# Single substitutions in a nanobody designed against a YlbF family regulator

Target, a YlbF family regulator from a Gemmatimonadota bacterium (possibly one domain of the protein): MSALLNMAKDLGGALARTDEYQALRRAIRAADEDEDLTRLRQEMDGLEGRVSEALRAGQEPEEALAEQYNDTFGRLQTNASYQRLVAAQSNFDKVLMRVNETITRGLEEGGESRIILPS

Starting nanobody: QVQLVESGGGLVQPGGSLRLSCAASGFTIGLYPMNWYRQVPGQGLEWVTSIDFNGSTNYADSVKGRFTVSRDNPKSTVSLQMNSLKPEDTGVYYCMAQLSHRVDNLHWGQGTQVTVSS

Structure prediction before any mutation:
Amino acid sequence: MSALLNMAKDLGGALARTDEYQALRRAIRAADEDEDLTRLRQEMDGLEGRVSEALRAGQEPEEALAEQYNDTFGRLQTNASYQRLVAAQSNFDKVLMRVNETITRGLEEGGESRIILPS
Amino acid sequence: QVQLVESGGGLVQPGGSLRLSCAASGFTIGLYPMNWYRQVPGQGLEWVTSIDFNGSTNYADSVKGRFTVSRDNPKSTVSLQMNSLKPEDTGVYYCMAQLSHRVDNLHWGQGTQVTVSS
Repeated sequence: MSALLNMAKDLGGALARTDEYQALRRAIRAADEDEDLTRLRQEMDGLEGRVSEALRAGQEPEEALAEQYNDTFGRLQTNASYQRLVAAQSNFDKVLMRVNETITRGLEEGGESRIILPS
Repeated sequence: QVQLVESGGGLVQPGGSLRLSCAASGFTIGLYPMNWYRQVPGQGLEWVTSIDFNGSTNYADSVKGRFTVSRDNPKSTVSLQMNSLKPEDTGVYYCMAQLSHRVDNLHWGQGTQVTVSS
């Protein structure tokens, strides 16, 4: 158990040193420092809540709400800090996916290890 | 378990057309924005287009007038019609379900390759 946990910690350290993780950290910091993006995210939180409530009730959102949602969503998607954050997150998620696939392959190969059972 | 599966990519000559499809499962597609992104060789991940819950669309300047995103909520699919394709449109196209504007709830497909070459 202890050796397995040490290997996991070492893997975490290696992941933290990847270019992808470092870019993600920079993108998070830039997003946190972007006051316009912070405002857009807060607006989206409110708008998403109101829109989701209407849709789950089987109603269409009022026209003004739908317009505000679309305008705010469009500004979010064109914000440079947000674009970099989405891209950086996606790039690091791909690294994690490759690690998980390698772990899965290791489990499959370990599970195929010799089984000594009486016949 | 949100799953997205893209299809429809391929090799096409400049000026040609392709229609991409994204089959979604594990959530109600009509409640959330759906997006197309692309990974262009030698460049980072690039936003292409979005369609929101009411069918309103937004496009990157580089694709406006050439690409059209649409959604079929009963079939849980999003489509991207790509016309007047250029070599710079070459890349891997990803469908992304935006269950939140925060990046901890973005769901990606595996991608479909589009190659525009003479």

The site is almost entirely helical and runs from about Met44 to Lys94 of the target. The nanobody meets it with its three complementarity-determining regions (CDRs) and part of its framework. Numbering is sequential along each chain and follows no antibody scheme.

The structures and binding outcomes described here are all computed predictions, not measurements. Each mutant carries one substitution in the nanobody and is compared with the reference, the best design up to that point.

## 1. Histidine 101 to tyrosine

Changing histidine 101 to tyrosine, in CDR3, gives a mutant that ranks far worse. His101 lies against target Arg41, Met44, Glu48 and Leu76, hydrogen-bonds to Asp45 and the Arg41 backbone, and bonds through its own backbone to Glu48 and Tyr82. The mutant cannot be placed confidently on the target, perhaps because the larger ring does not fit.

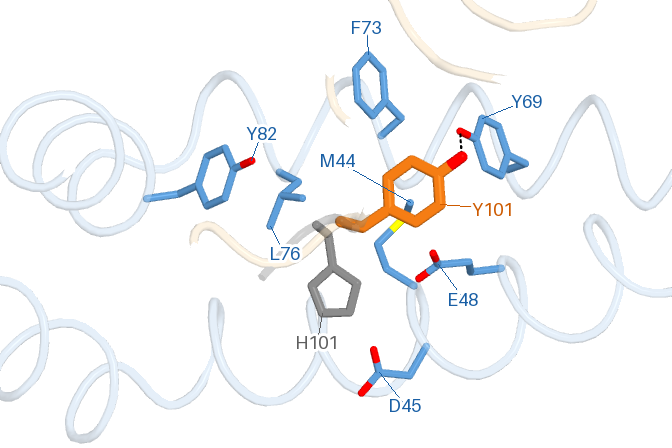
Histidine 101 to tyrosine near target Met44, Asp45, Glu48 and Tyr82, with the old side chain gray, the new one orange and target residues blue. Each close-up shows one of several predicted models, with close polar atoms joined by dashes; a bond that most other predictions lack is treated as absent in the text.

## 2. Histidine 101 to arginine

With histidine 101 changed to arginine, the design also ranks far worse. Arginine could in principle pair with target Asp45 or Glu48, yet no reliable binding arrangement emerges. Both replacements are larger than histidine, which suggests limited room.

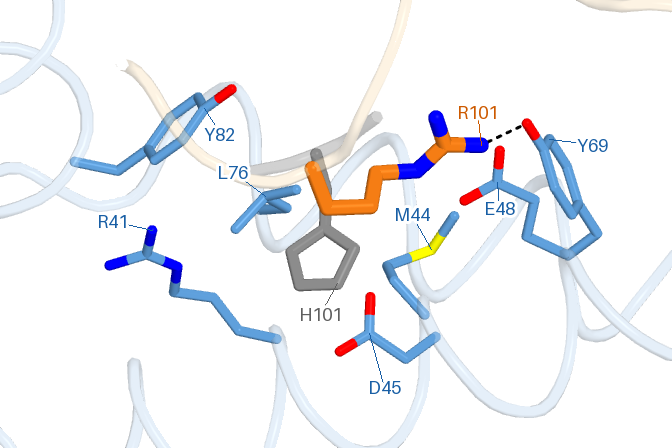
Histidine 101 to arginine near target Arg41, Asp45 and Glu48.

## 3. Serine 100 to tyrosine

Serine 100 to tyrosine, in CDR3, ranks worse. Either side chain only grazes target Glu48, so the ring adds bulk without a useful contact. Nanobody Val103 gains contact with target Tyr82, while Ser50 loses its hydrogen bond to target Gln77.

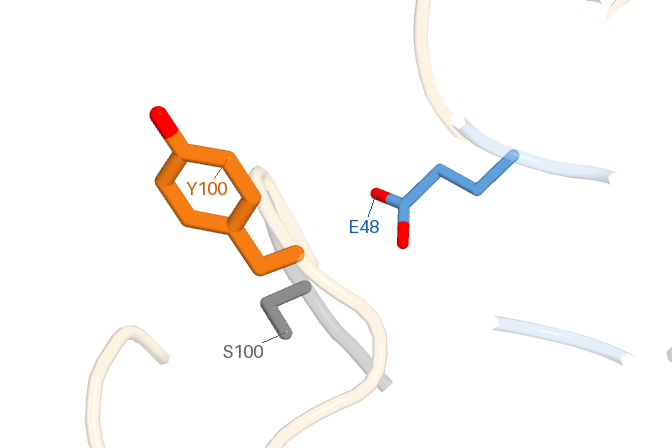
Serine 100 to tyrosine beside target Glu48.

## 4. Aspartate 104 to glutamate

Changing aspartate 104 to glutamate, in CDR3, produces a better-ranking design, which becomes the reference. The side chain lengthens but keeps its charge, and neither version touches the target consistently. Nanobody His101 loses contact with target Leu76. The contacts do not explain the gain.

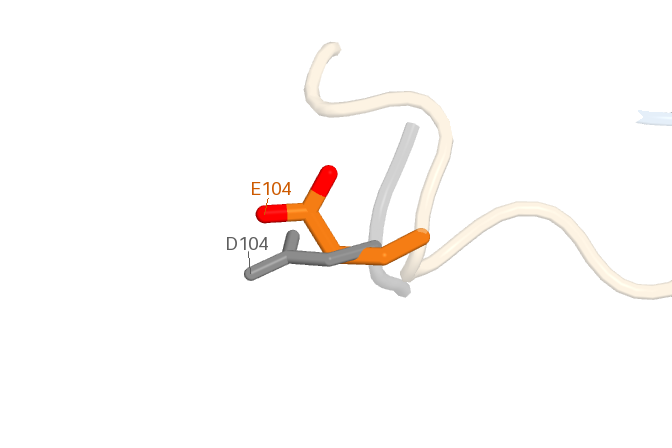
Aspartate 104 to glutamate, with no target residue close enough to draw.

## 5. Asparagine 35 to threonine

The mutant with asparagine 35 changed to threonine, in CDR1, ranks worse. Asn35 hydrogen-bonds to target Gln77, whereas the shorter threonine merely brushes Gln77 and Phe73. Nanobody Tyr37 and Gln98 gain bonds to Gln77, but Ser50 loses its own, and Tyr32 loses one to target Arg56. The amide probably helps organize the polar groups around Gln77.

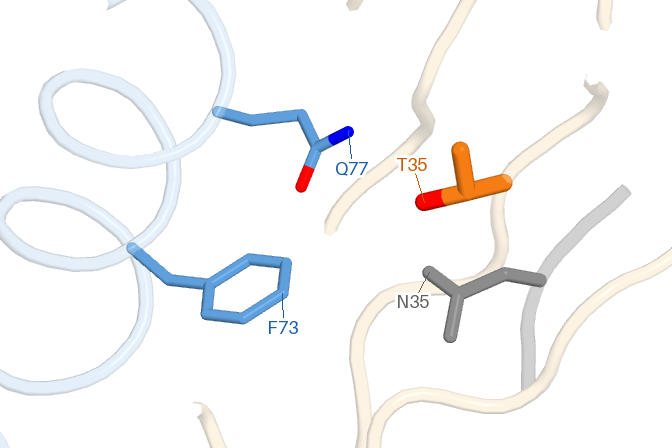
Asparagine 35 to threonine beside target Phe73 and Gln77.

## 6. Glutamine 98 to arginine

Substituting glutamine 98 to arginine, in CDR3, leaves the design ranking worse. Both residues rest on target Phe73, but the hydrogen bond moves from target Tyr82 to Tyr69. Nanobody Pro33 and Ser50 lose contact with Phe73, and Asn35 loses its bond to target Gln77. The long, charged side chain may unsettle this central cluster, despite a new bond from Trp108 to target Gln89.

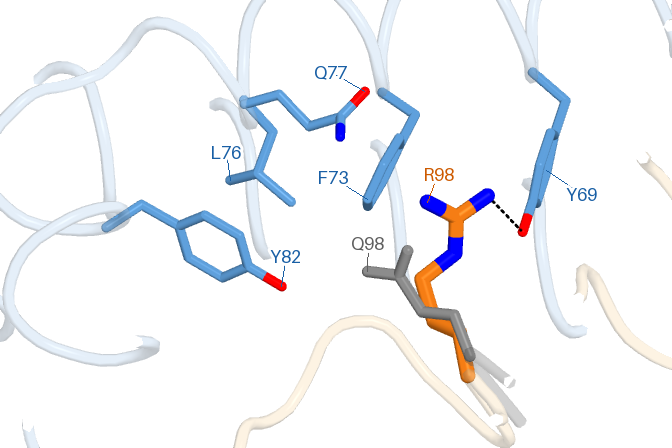
Glutamine 98 to arginine among target Tyr69, Phe73, Gln77 and Tyr82.

## 7. Histidine 101 to serine

Histidine 101 to serine ranks better and joins Glu104 in the reference. Serine gives up histidine's contacts with target Arg41, Met44 and Asp45, keeps the backbone hydrogen bonds to Glu48 and Tyr82, and adds a side-chain bond to Glu48. In the framework, Tyr37 and Trp47 now reach target Gln83, with Tyr37 forming a hydrogen bond. Given the tyrosine and arginine results, a small polar residue seems to let the nanobody seat more comfortably.

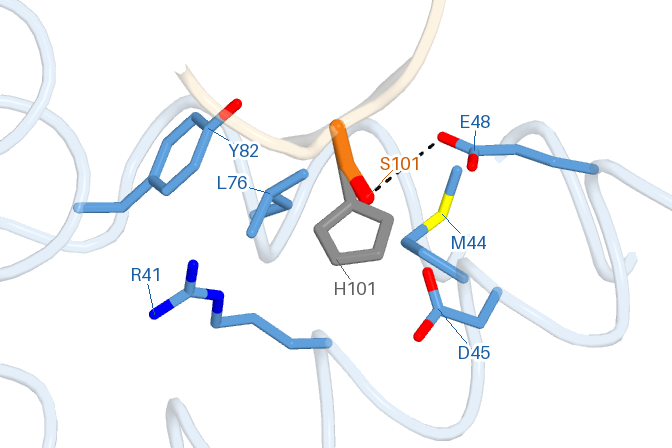
Histidine 101 to serine near target Met44, Asp45, Glu48 and Tyr82.

## 8. Phenylalanine 53 to tyrosine

When phenylalanine 53 is changed to tyrosine, in CDR2, the design ranks far worse. Phe53 nestles among target Val51, Leu55, Pro61, Ala66 and Tyr69, and tyrosine retains all but Ala66. Nanobody Ser56 gains a bond to target Asn70, but Asn35 loses its bond to Gln77 and Tyr37 leaves Gln83. This largely hydrophobic pocket probably accommodates a hydroxyl poorly.

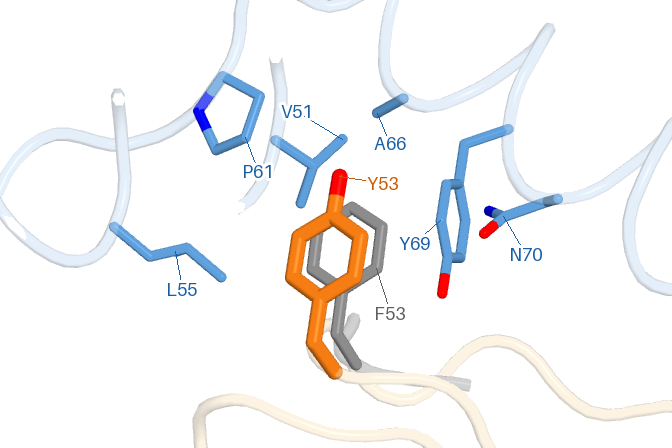
Phenylalanine 53 to tyrosine among target Val51, Leu55, Pro61, Ala66 and Tyr69.

## 9. Valine 103 to proline

Valine 103 to proline, in CDR3, ranks far worse. Valine covers target Leu85, Val86 and Gln89, and proline no longer reaches Val86. Nanobody Tyr32 and Tyr37 also lose their bonds to target Arg56 and Gln83, respectively. Proline restricts the backbone and may reshape the loop enough to shift the whole nanobody.

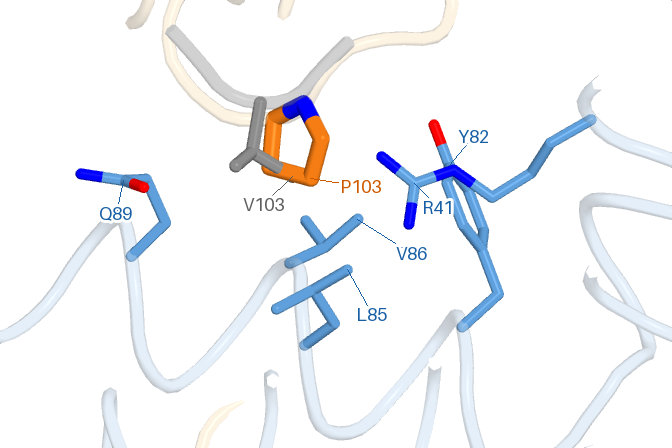
Valine 103 to proline near target Leu85, Val86 and Gln89.

## 10. Tyrosine 32 to isoleucine

Changing tyrosine 32 to isoleucine, in CDR1, makes the design rank far worse. Tyr32 hydrogen-bonds to target Arg56, while isoleucine has no polar side-chain group and makes no lasting contact. Nanobody Tyr37 switches from target Gln83 to Gln77, and Ser50 loses its Gln77 bond. The link to Arg56 may anchor this edge of the interface.

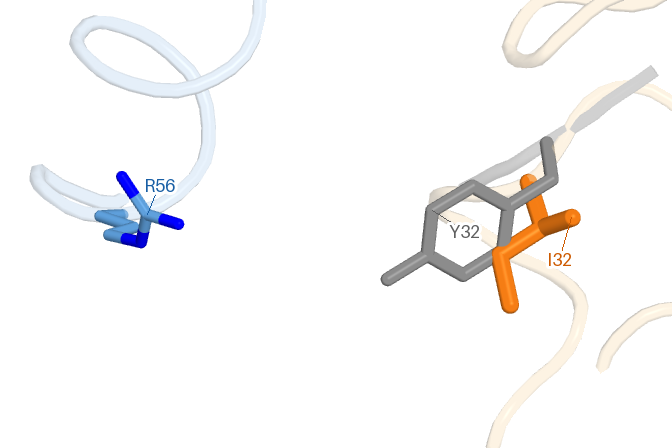
Tyrosine 32 to isoleucine beside target Arg56.

## 11. Serine 100 to tyrosine

Serine 100 to tyrosine, now in the reference carrying Ser101 and Glu104, ranks far worse. Ser100 has only marginal contact with target Glu48, yet the mutant yields no dependable model of the complex. The ring is disfavored in both backgrounds, possibly because it disturbs the conformation of CDR3.

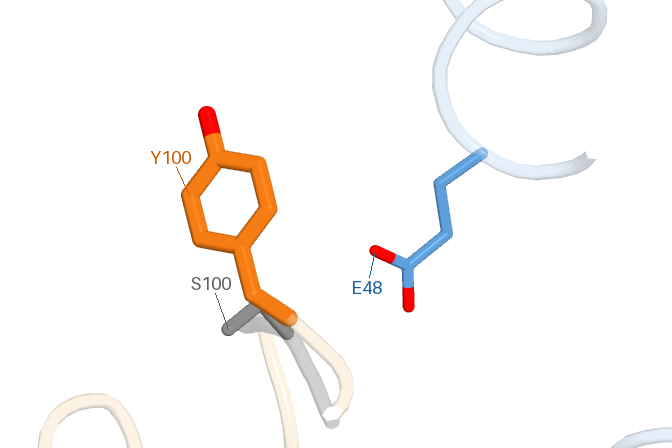
Serine 100 to tyrosine beside target Glu48.

## 12. Asparagine 58 to tyrosine

The ranking is about the same after changing asparagine 58 to tyrosine, in CDR2, so Asn58 stays. Asparagine only skims target Phe73 and Gly74, whereas tyrosine lies against both and hydrogen-bonds to the backbone of target Asn70. Nanobody Asp52 loses its bond to Asn70, and Ser56 exchanges packing there for a hydrogen bond. The gains and losses appear to cancel.

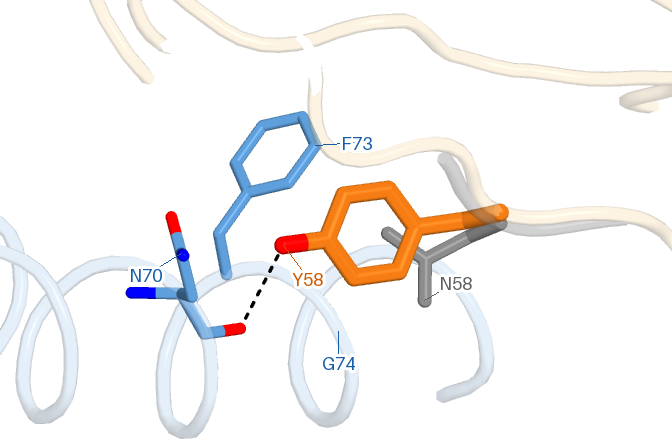
Asparagine 58 to tyrosine near target Asn70, Phe73 and Gly74.

## 13. Leucine 106 to methionine

Leucine 106 to methionine, in CDR3, ranks about level with the reference and is not kept. Methionine preserves leucine's contact with target Val86 and also reaches Tyr82. Either hydrophobic side chain seems adequate to cover this surface.

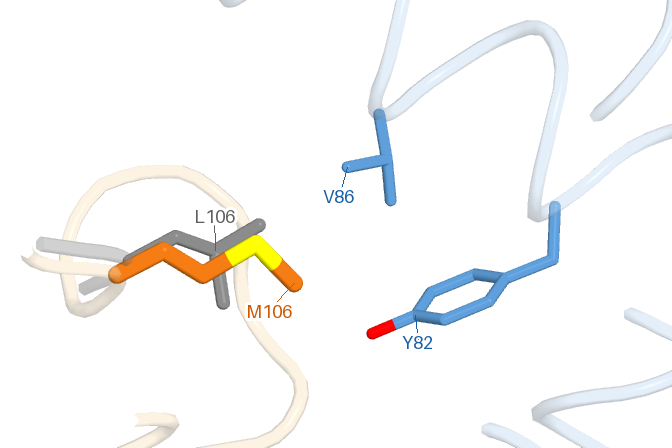
Leucine 106 to methionine beside target Tyr82 and Val86.

## 14. Tyrosine 32 to phenylalanine

With tyrosine 32 changed to phenylalanine, the mutant ranks far worse. Removing only the hydroxyl abolishes the bond to target Arg56 and leaves the ring without a stable partner. Nanobody Tyr37 and Trp47 also lose target Gln83. Together with the isoleucine result, this points to the hydroxyl as the important feature.

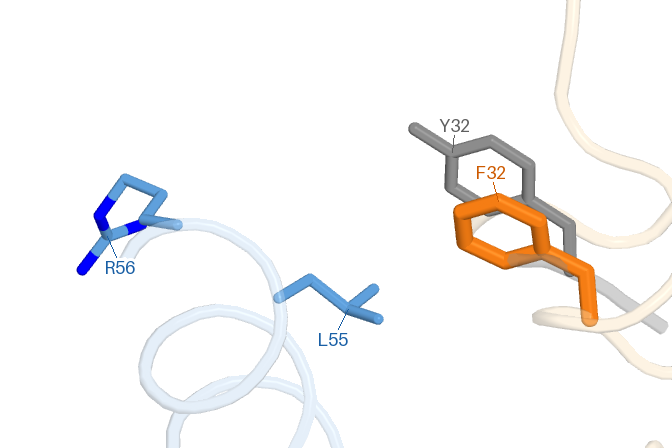
Tyrosine 32 to phenylalanine near target Leu55 and Arg56.

## 15. Glycine 30 to serine

Glycine 30 to serine, in CDR1, leaves the ranking essentially unchanged, and glycine is retained. Both residues lie at the fringe of target Leu55, and no other contact changes. This peripheral position apparently has room for a small side chain.

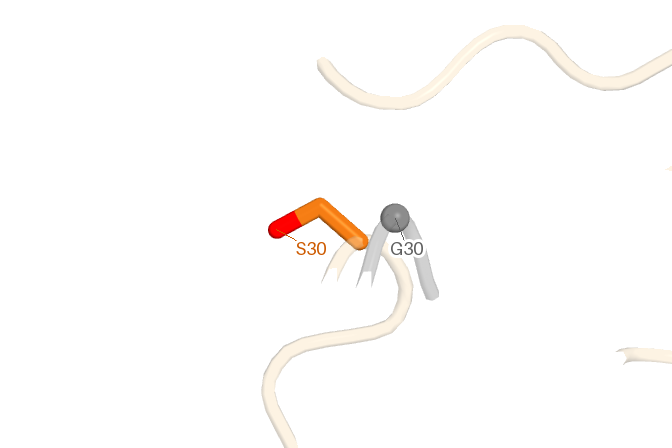
Glycine 30 to serine, with no target residue close enough to draw.

## 16. Phenylalanine 53 to proline

The substitution of phenylalanine 53 to proline ranks far worse, and the complex can no longer be modelled with confidence. Proline is probably too small to fill the pocket formed by target Val51, Leu55, Pro61, Ala66 and Tyr69, and it may also distort CDR2. Taken with the tyrosine result, this suggests a need for a large, fully nonpolar side chain.

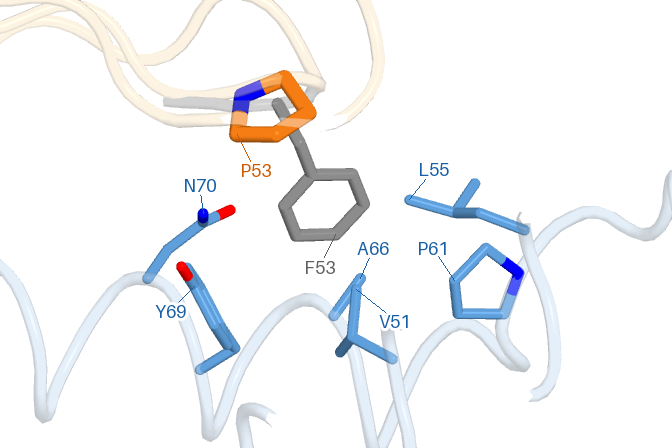
Phenylalanine 53 to proline, with the mutant laid onto the reference's pose, among target Val51, Leu55, Pro61, Ala66 and Tyr69.

## 17. Asparagine 58 to alanine

Shortening asparagine 58 to alanine gives a design that ranks far worse. The faint contacts with target Phe73 and Gly74 vanish, as do the more distant bonds from nanobody Tyr32 and Tyr37 to target Arg56 and Gln83. The local contacts hardly account for so large a drop. Since tyrosine is tolerated, the position may need some bulk or a polar group.

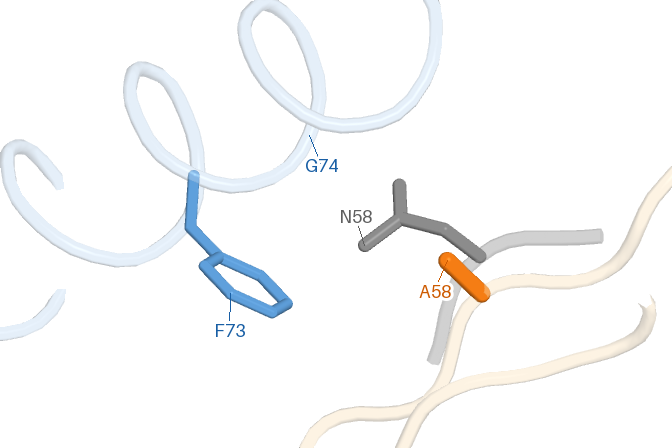
Asparagine 58 to alanine beside target Phe73 and Gly74.

## The final design

The best design is the mutant from section 7, carrying aspartate 104 to glutamate and histidine 101 to serine. It ranks far better than the starting nanobody, and its interface is predicted with confidence.

Final nanobody: QVQLVESGGGLVQPGGSLRLSCAASGFTIGLYPMNWYRQVPGQGLEWVTSIDFNGSTNYADSVKGRFTVSRDNPKSTVSLQMNSLKPEDTGVYYCMAQLSSRVENLHWGQGTQVTVSS

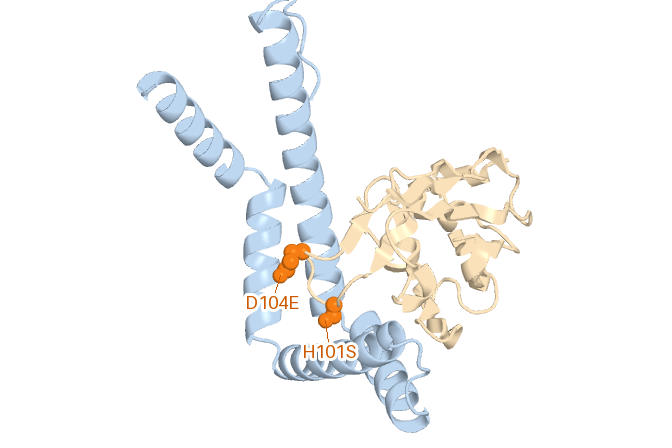
The final complex, with the target pale blue, the nanobody pale orange and the side chains that differ from the start as orange spheres.

## What the target wants from a binder

The predictions favor nonpolar side chains on the target's hydrophobic patches. Nanobody Phe53 fills the pocket around target Val51 and Tyr69, while Val103 and leucine or methionine at 106 cover the surface around target Val86.

They also favor precisely placed polar groups. Nanobody Tyr32 bonds to target Arg56, and Asn35, Ser50 and Gln98 bond to target Gln77. Nanobody Tyr37 bonds to target Gln83, a link absent from every much poorer mutant that still yields a confident complex. In CDR3, serine is preferred at 101, beside target Glu48, and glutamate outranks aspartate at 104 for reasons the contacts do not reveal.

The predictions argue against bulky residues at 100 and 101, arginine at 98, threonine at 35, alanine at 58 and proline at 53 or 103. They likewise disfavor adding a hydroxyl at 53 or removing the one at 32. Extra contacts alone, as with tyrosine at 58 or methionine at 106, need not improve predicted binding.